# Shaping a nanobody against a Kiloniella antitoxin

The target is an antitoxin Xre-like helix-turn-helix domain-containing protein from Kiloniella, and the binder is a 124-residue nanobody.

Target sequence: MQKLSRCLVVTKAVFRASDNLGLRQEEIARILGLSRMTISRMKKGESLLKEKSKEFELAVLLIQLCHSLDIITGGDDKVSASWIRNPNTTLNEVPLELMYKITGLLCVVNYLNSRRSHL

Starting nanobody: QVQLQESGGGLVQAGGSLRLSCAASEHTYGILLMGWFRQAPGKEREFVAAIFIYDGETYYADSVKGRFTISRDNAKRTQYLQMSSLKPEDTAVYYCAALTIRGVEYDDDDYYYWGQGTQVTVSS

The predicted pose of the binder on its target:
């Protein structure tokens, strides 16, 4: 049966989320643990994230991060992009710097989920 | 909890047109794409068309390319399926669907939101 691929959906969604957050391809590559060449090929539609890969799981987390931040900022992409690049007093770090490590990415996602629940 | 409300189904002659509508009950946060599936009697449900919420990019099953057009009005949280050059083979119950991040994460159709379905019948 013909079905829209999860790999296609997540690959498209992570690049849209990355655009909303103002991420450059080299930053996306660092967050997902992929090469810049792979990111470039995926953005051109020449390859997809593979199911059950660590990179797929990281992409899902980045998408979740973007969704939670969109809720908090009311969908203002300029505010969202600025937020990840400026020091956060509660996280005691620049969010983007945390996002380059798995544990840091989870920390930012959890922080944003906590802030979202107070809205 | 997204609730989906389909409308616009009916009986139409072959070669004719119909427009299906699907309204979502809440904002699109957490929804990655909206789409249409169909199920003919005795067959499995199959993908028809989808639209990505954030950039409007569209995808179509090969069987409907060039005949069906999906579009979306984000302000109304409504998507449309314009069906043209209808064939008897297009006869089915058409379901509106929303794919969320959880539906992708768990790879489980139970995490899709589905409408109740609307019947489209194309007479020869």
């Amino acid at each position: 049966m013909q079905k829209l691929s999860r790999c296609l959906v997540v690959t498209k969604a992570v690049f849209r989320a990355s655009d909303n957050l103002g991420l450059r391809q080299e930053e996306i590559a660092r967050i997902l643990g992929l090469s810049r060449m792979t990111i470039s090929r995926m953005k051109k539609g020449e390859s997809l994230l593979k199911e059950k890969s660590k990179e797929f799981e990281l992409a899902v987390l980045l998408i979740q991060l973007c969704h939670s931040l969109d809720i908090i900022t009311g969908g203002d992409d300029k505010v969202s992009a600025s937020w990840i690049r400026n020091p956060n007093t509660t996280l005691n770090e620049v969010p983007l710097e945390l996002m380059y490590k798995i544990t840091g990415l989870l920390c930012v996602v959890n922080y944003l989920n906590s802030r979202r629940s107070h809205l | 909890q997204v609730q989906l409300q389909e409308s616009g189904g009916g009986l139409v002659q072959a070669g004719g047109s119909l427009r299906l509508s699907c309204a979502a009950s809440e904002h699109t946060y957490g929804i990655l794409l909206m789409g249409w599936f169909r199920q003919a009697p005795g067959k499995e449900r199959e993908f028809v068309a989808a639209i990505f919420i954030y950039d409007g990019e569209t995808y179509y099953a090969d069987s409907v390319k060039g005949r069906f057009t999906i579009s979306r009005d984000n302000a109304k949280r409504t998507q449309y399926l314009q069906m043209s050059s209808l064939k008897p083979e297009d006869t089915a119950v058409y379901y509106c669907a929303a794919l969320t991040i959880r539906g992708v994460e768990y790879d489980d159709d139970d995490y899709y939101y589905w409408g109740q379905g609307t019947q489209v019948t194309v007479s020869s």

The starting site comprises the target's N-terminal loop, the helix that follows it, and a second helical stretch around Ile63 and Gln64. All three binding loops of the nanobody, CDR1 to CDR3, take part. Numbering is sequential along each chain and follows no antibody scheme. All structures and binding outcomes here come from computation, not measurement.

Each variant is built from and compared with the best design so far, called the reference.

## CDR2 and target Lys12

The first variant carries F52I, and the prediction is little change in binding. Binder Phe52 lies against target Val9, Lys12 and Ala13, while isoleucine touches target Leu4 and Lys12. One set of nonpolar contacts apparently compensates for the other. The reference keeps Phe52.

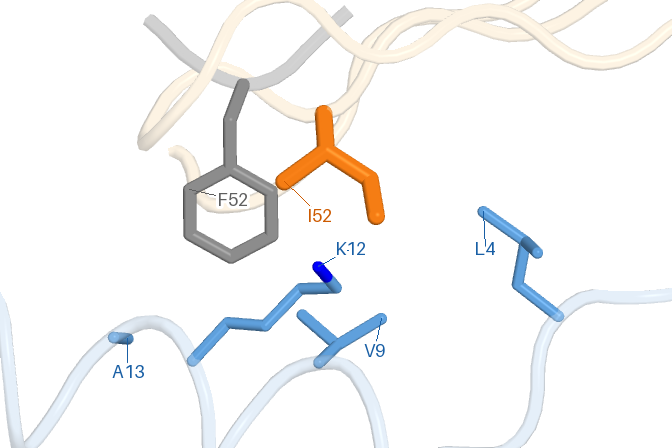
F52I beside target Leu4, Val9, Lys12 and Ala13, with the old side chain gray, the new one orange and target residues blue. Only one of the repeated predictions is pictured each time, with dashes for its possible hydrogen bonds; the text follows the consensus of the predictions, so the two can differ.

With E57S, the binder's predicted hold on the target tightens. The glutamate's salt bridge to target Lys12 becomes a hydrogen bond from serine. Binder Tyr54 and Tyr59 gain contacts with target Asp19 and Lys12, respectively, and binder Ile31 forms a backbone hydrogen bond with target Arg16, although binder Glu105 leaves target Val60. The shorter side chain may let its neighbors settle closer. This variant becomes the reference.

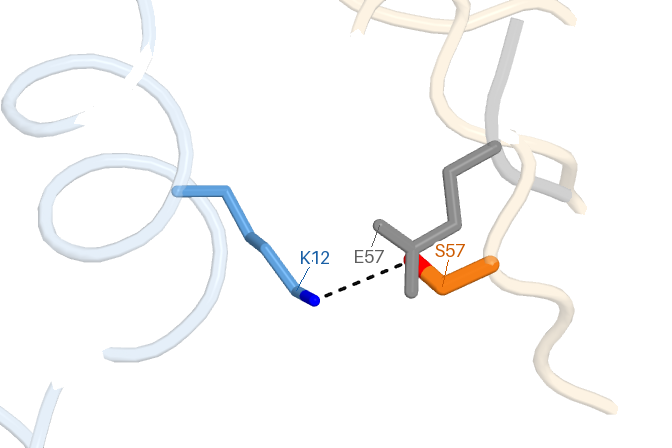
E57S beside target Lys12.

## CDR1 and CDR3 along the helices

L33G with E105Q is expected to raise affinity. Glycine gives up the contact with target Leu4. Gln105 stays against target Gln64, adds a backbone hydrogen bond there, and both touches and hydrogen-bonds to target His67. Binder Tyr29 gains target Arg16 and Asn20, while the bond from binder Ile31 disappears. An amide, able to donate as well as accept hydrogen bonds, may suit this polar patch, but neither substitution is tested alone. Both carry forward.

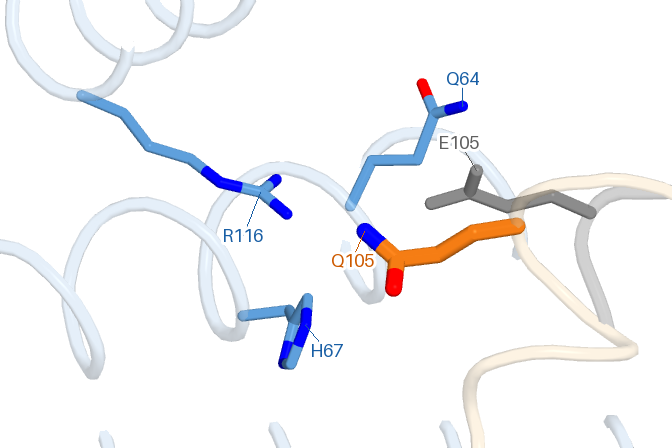
E105Q with target Gln64, His67 and Arg116.

When Y29F with I101M is set against the reference, the predicted advantage goes to the variant. Phe29 retains the tyrosine's contacts with target Arg16, Ala17, Asn20, Cys66 and Asp70, and adds His67. Binder position 101 shifts from target Ile63 to Ala13, Arg16 and Ala17. Binder Leu32 also reaches target Lys12, and binder Arg102 reaches target His67. Flexible methionine plausibly fills space above the small alanines, though the credit belongs to the pair. Both enter the reference.

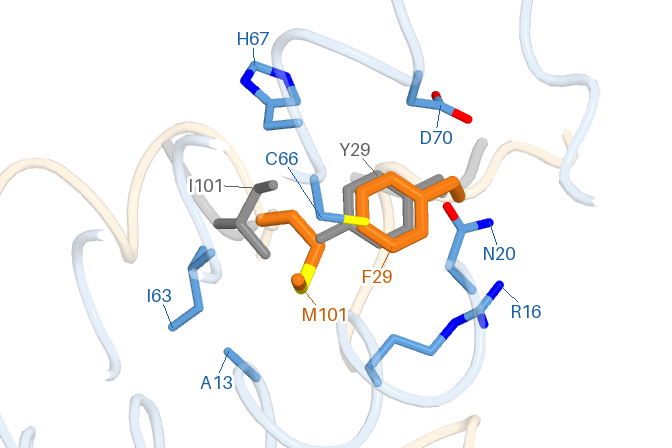
Y29F and I101M among target Ala13, Arg16, Asn20, Ile63, Cys66, His67 and Asp70.

Calculations indicate that V104L disfavors complex formation. Binder Val104 nestles against target Val9, Val10 and Ala13. Leucine preserves the backbone hydrogen bond to target Arg6 and the Val9 contact, but trades Val10 and Ala13 for Ile63. Binder Asp107 loses its salt bridge to target Arg6, and binder Phe47 parts from target Gln2. Leucine seems too long for this spot, and valine stays.

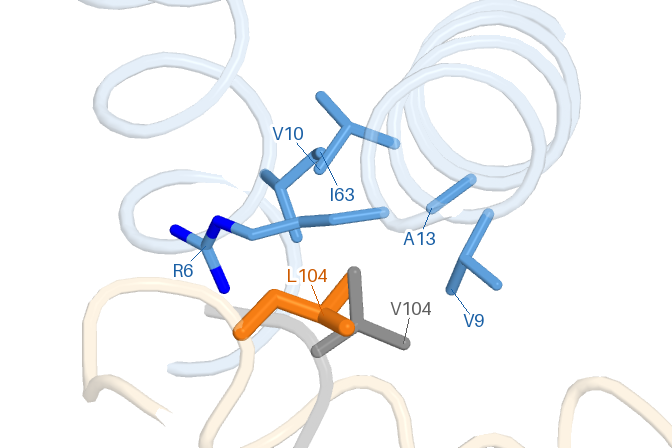
V104L with target Arg6, Val9, Val10, Ala13 and Ile63.

For V104L combined with D110E, the prediction is reduced binding. Leucine shifts as before. Binder Asp110 has no stable partner, whereas Glu110 forms a salt bridge with target Lys3. Binder Asp109 loses its own bridge to that lysine, however, so one ion pair seems merely to replace another. Neither substitution is kept.

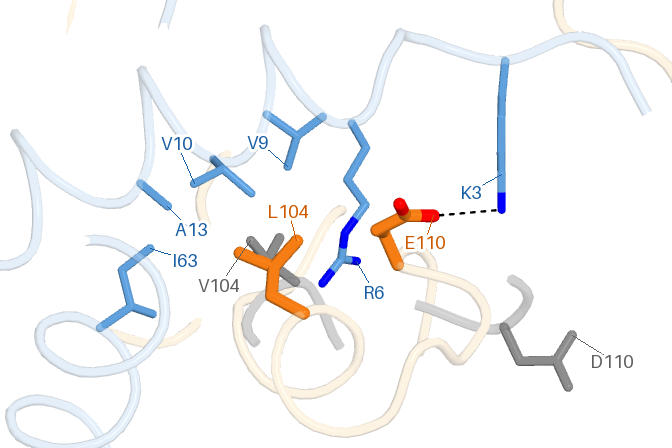
V104L and D110E with target Lys3, Arg6, Val9, Val10, Ala13 and Ile63.

## CDR2 and the acidic end of CDR3

With Y54F and D110E, the modelled hold loosens. Binder Tyr54 rests on target Phe15 and Arg16, but phenylalanine keeps only Arg16, a contact that binder Phe29 now loses. Glu110 finds no lasting partner this time. The tyrosine hydroxyl may help seat the ring, although its effect is not isolated. The reference stands.

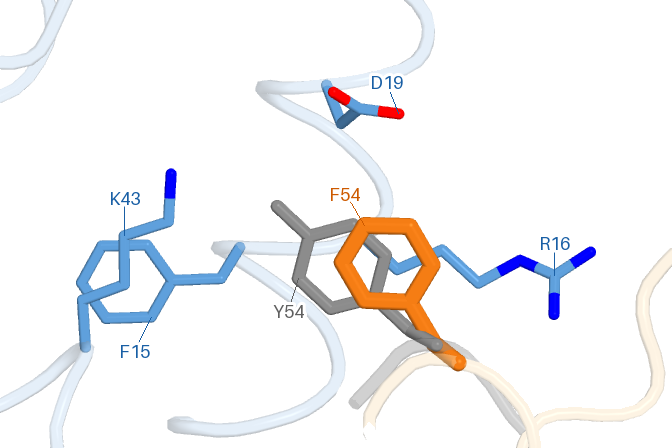
Y54F near target Phe15, Arg16, Asp19 and Lys43.

D108P with D110E is expected to lower affinity sharply. Neither original aspartate contacts the target consistently, and the variant cannot be placed reliably on the target, so contacts do not explain the loss. The pair is discarded.

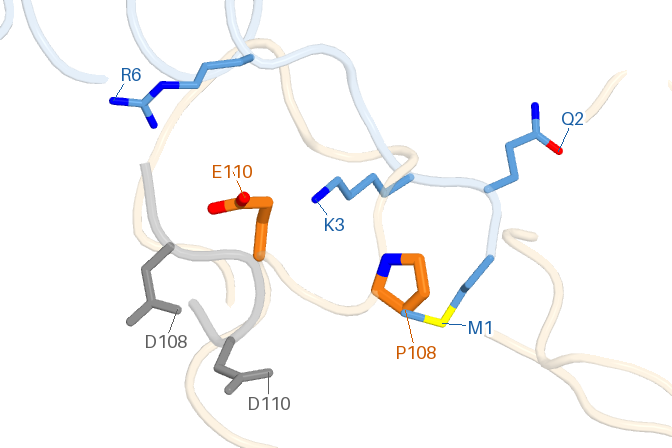
D108P and D110E overlaid on the reference pose, near target Met1, Gln2, Lys3 and Arg6.

Between D108P alone and the reference, the predicted advantage lies heavily with the reference. Again no dependable bound arrangement emerges, so proline suffices for the loss. It restricts the backbone and removes an amide hydrogen, which could distort the loop between binder Asp107 and Asp109, both of which form salt bridges with the target.

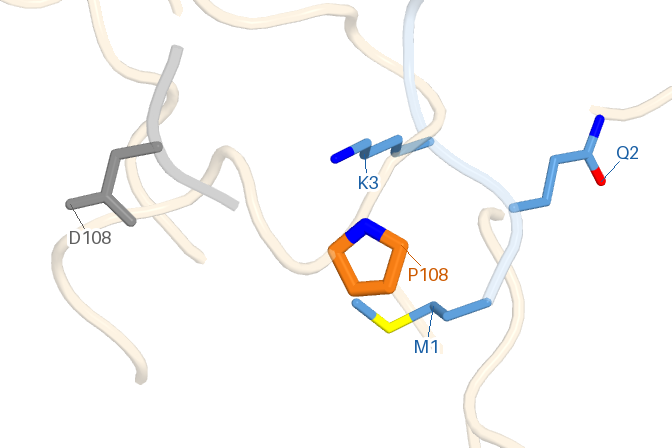
D108P overlaid on the reference pose, near target Met1, Gln2 and Lys3.

Calculations indicate that S57R with Y112H strongly disfavors the complex. In the reference, binder Ser57 hydrogen-bonds to target Lys12 and binder Tyr112 only grazes target Leu4. The variant's placement is too uncertain to reveal new contacts. Repulsion between arginine and the target lysine is plausible, as is lost support for CDR3. Neither change is retained.

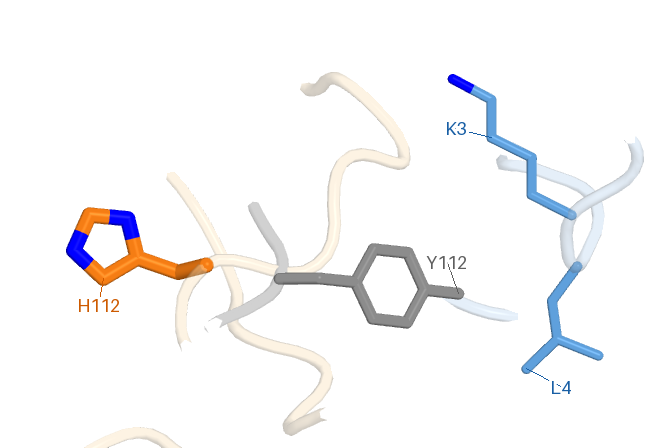
Y112H superimposed on the reference pose, beside target Lys3 and Leu4.

## The surface between target Arg16 and Asp70

For F29V with Y54V, the prediction is roughly unchanged binding. Where binder Phe29 spans both helical stretches, valine touches only target Asp70 and Gly75. Val54 keeps target Phe15 and Arg16 and adds Lys12. Binder Ile31 regains its backbone bond with target Arg16, and binder Asp55 settles against target Lys12, while binder Leu32, Met101 and Val104 lose some packing. Gains may offset losses, and the tyrosine hydroxyl appears dispensable in this combination. The reference is retained.

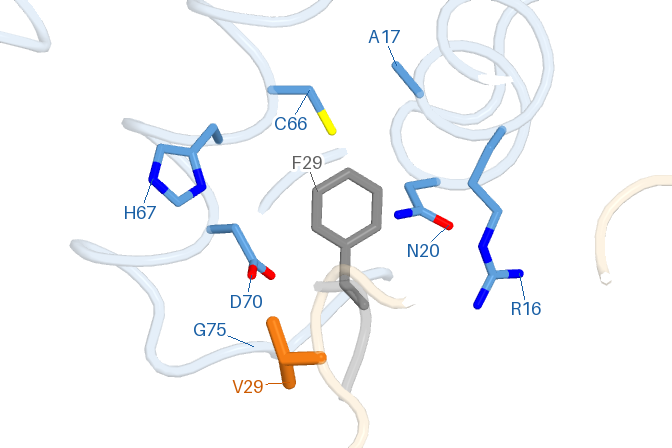
F29V with target Arg16, Ala17, Asn20, Cys66, His67, Asp70 and Gly75.

With D55A and M101F, the predicted hold loosens greatly. Alanine cannot make binder Asp55's salt bridge to target Lys12, and a rigid ring may not fit where binder Met101 meets target Ala13, Arg16 and Ala17. No trustworthy complex is obtained, and either substitution could be responsible. Both are dropped.

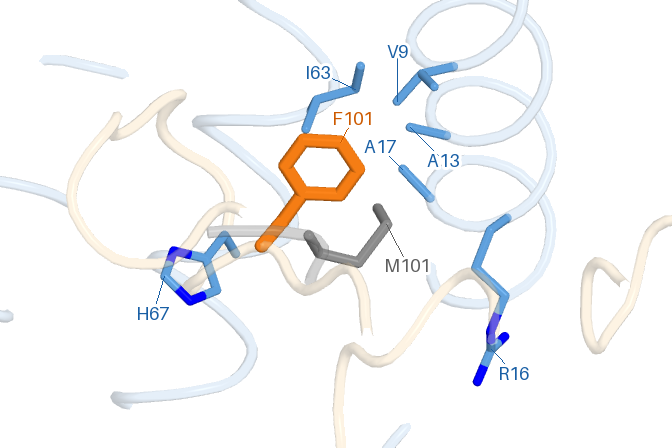
M101F overlaid on the reference pose, among target Val9, Ala13, Arg16, Ala17, Ile63 and His67.

F29W with Y106F is expected to lower affinity. Tryptophan keeps target Cys66, His67 and Asp70, even hydrogen-bonding to Asp70, but leaves Arg16, Ala17 and Asn20. Phe106 loses the tyrosine's glancing contacts with target Arg6 and Arg116, and binder Arg102 parts from target His67. The new bond apparently fails to repay the lost packing, and the pair is set aside.

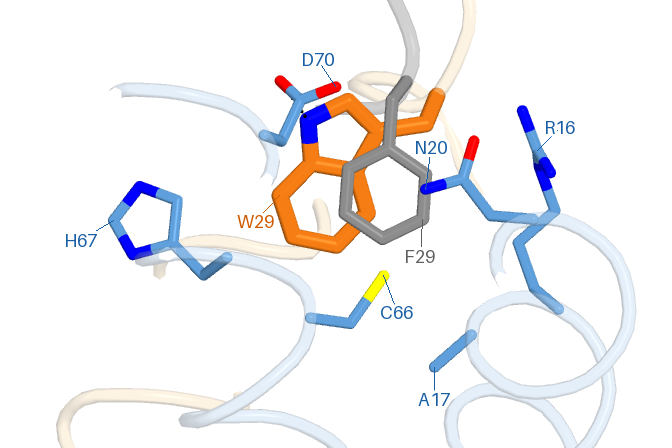
F29W with target Arg16, Ala17, Asn20, Cys66, His67 and Asp70.

Comparing F29Y plus Y112G with the reference gives the reference a large predicted advantage. Tyr29 touches only target His67 and Asp70, Gly112 loses the light contact with target Leu4, and binder Met101 leaves target Ala13 and Arg16. Tyrosine at position 29 spans both helical stretches in an earlier design, so its hydroxyl alone is an unconvincing explanation. Glycine may loosen CDR3, but this is not tested separately.

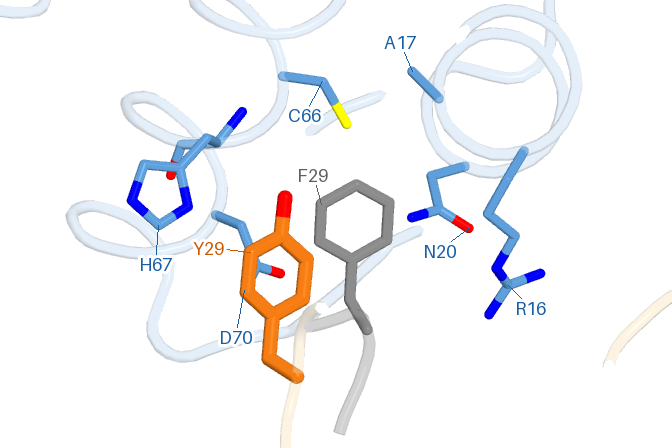
F29Y with target Arg16, Ala17, Asn20, Cys66, His67 and Asp70.

## Around target Leu4 and Lys12

Calculations indicate that A50Y with D55I strongly disfavors binding. Binder Ala50 sits against target Leu4, where tyrosine may be too bulky, and isoleucine removes the charge that pairs with target Lys12. Both explanations are tentative, since the variant has no reliable bound structure. The reference is unchanged.

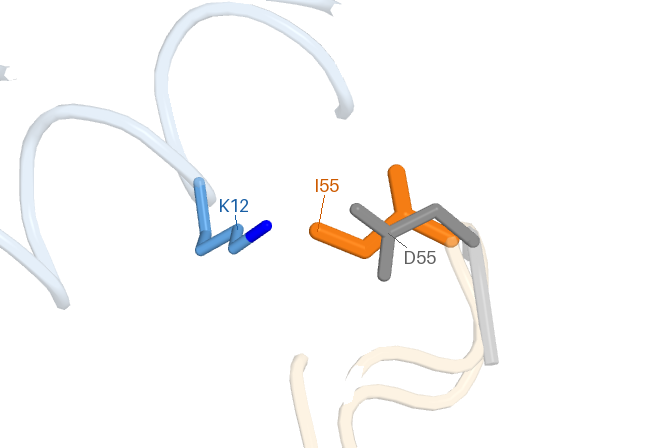
D55I superimposed on the reference pose, beside target Lys12.

For S57K with L99F, the prediction is greatly reduced binding. Binder position 57 exchanges its hydrogen bond with target Lys12 for one to the backbone of target Lys44, and binder position 99 moves from target Val9 to Leu4. Binder Leu32, Phe47 and Tyr59 also lose contacts. As with arginine, positive charge near target Lys12 may be unwelcome, though both variants carry a second change. The pair is not adopted.

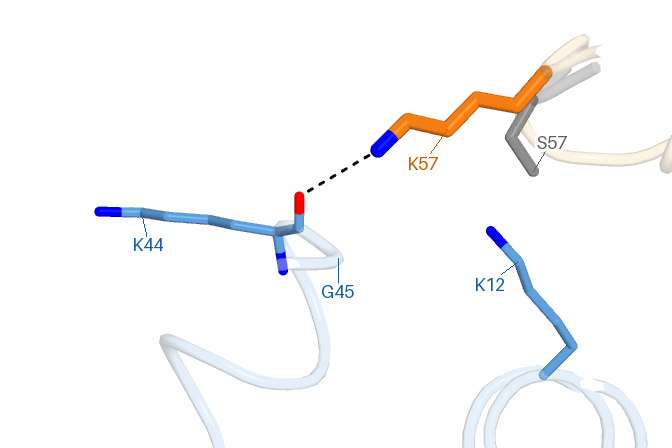
S57K with target Lys12, Lys44 and Gly45.

## The interface as a whole

The best design carries Y29F, L33G, E57S, I101M and E105Q. It is predicted to bind far better than the starting nanobody, and its interface is modelled with confidence.

Final nanobody: QVQLQESGGGLVQAGGSLRLSCAASEHTFGILGMGWFRQAPGKEREFVAAIFIYDGSTYYADSVKGRFTISRDNAKRTQYLQMSSLKPEDTAVYYCAALTMRGVQYDDDDYYYWGQGTQVTVSS

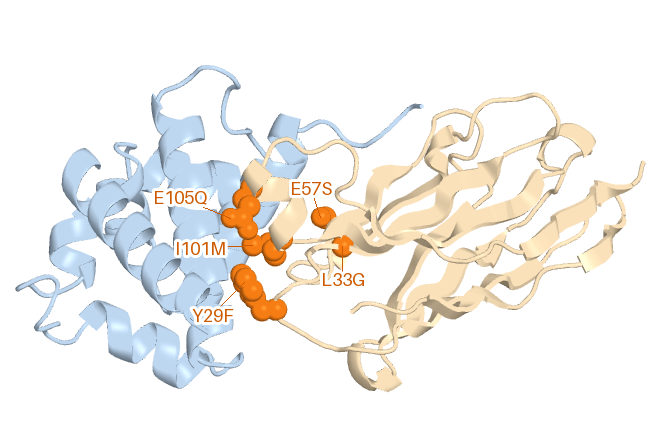
The final complex, with the target pale blue, the binder pale orange and side chains that differ from the start as orange spheres.

The predictions favor a binder with closely sized nonpolar side chains along the target's helices: phenylalanine at 29 spanning the two stretches, methionine at 101 over the alanines, and leucine at 99 and compact valine at 104 beside target Val9. Binder Phe47, Ala50, Phe52 and Tyr59 surround target Leu4. There is some latitude, since isoleucine at 52, or valines at 29 and 54 together, fare about as well.

Around this packing, the favored design offers Asp55 and a small, neutral Ser57 to target Lys12, the Gln105 amide to target Gln64 and His67, and Asp107 and Asp109 to target Arg6 and Lys3, respectively.

The predictions argue most directly against leucine at binder position 104 and proline at 108. On the evidence of paired substitutions only, they also discourage positive charge at 57, loss of the acid at 55, aromatic bulk at 50, 99 or 101, tryptophan at 29, and histidine or glycine at 112.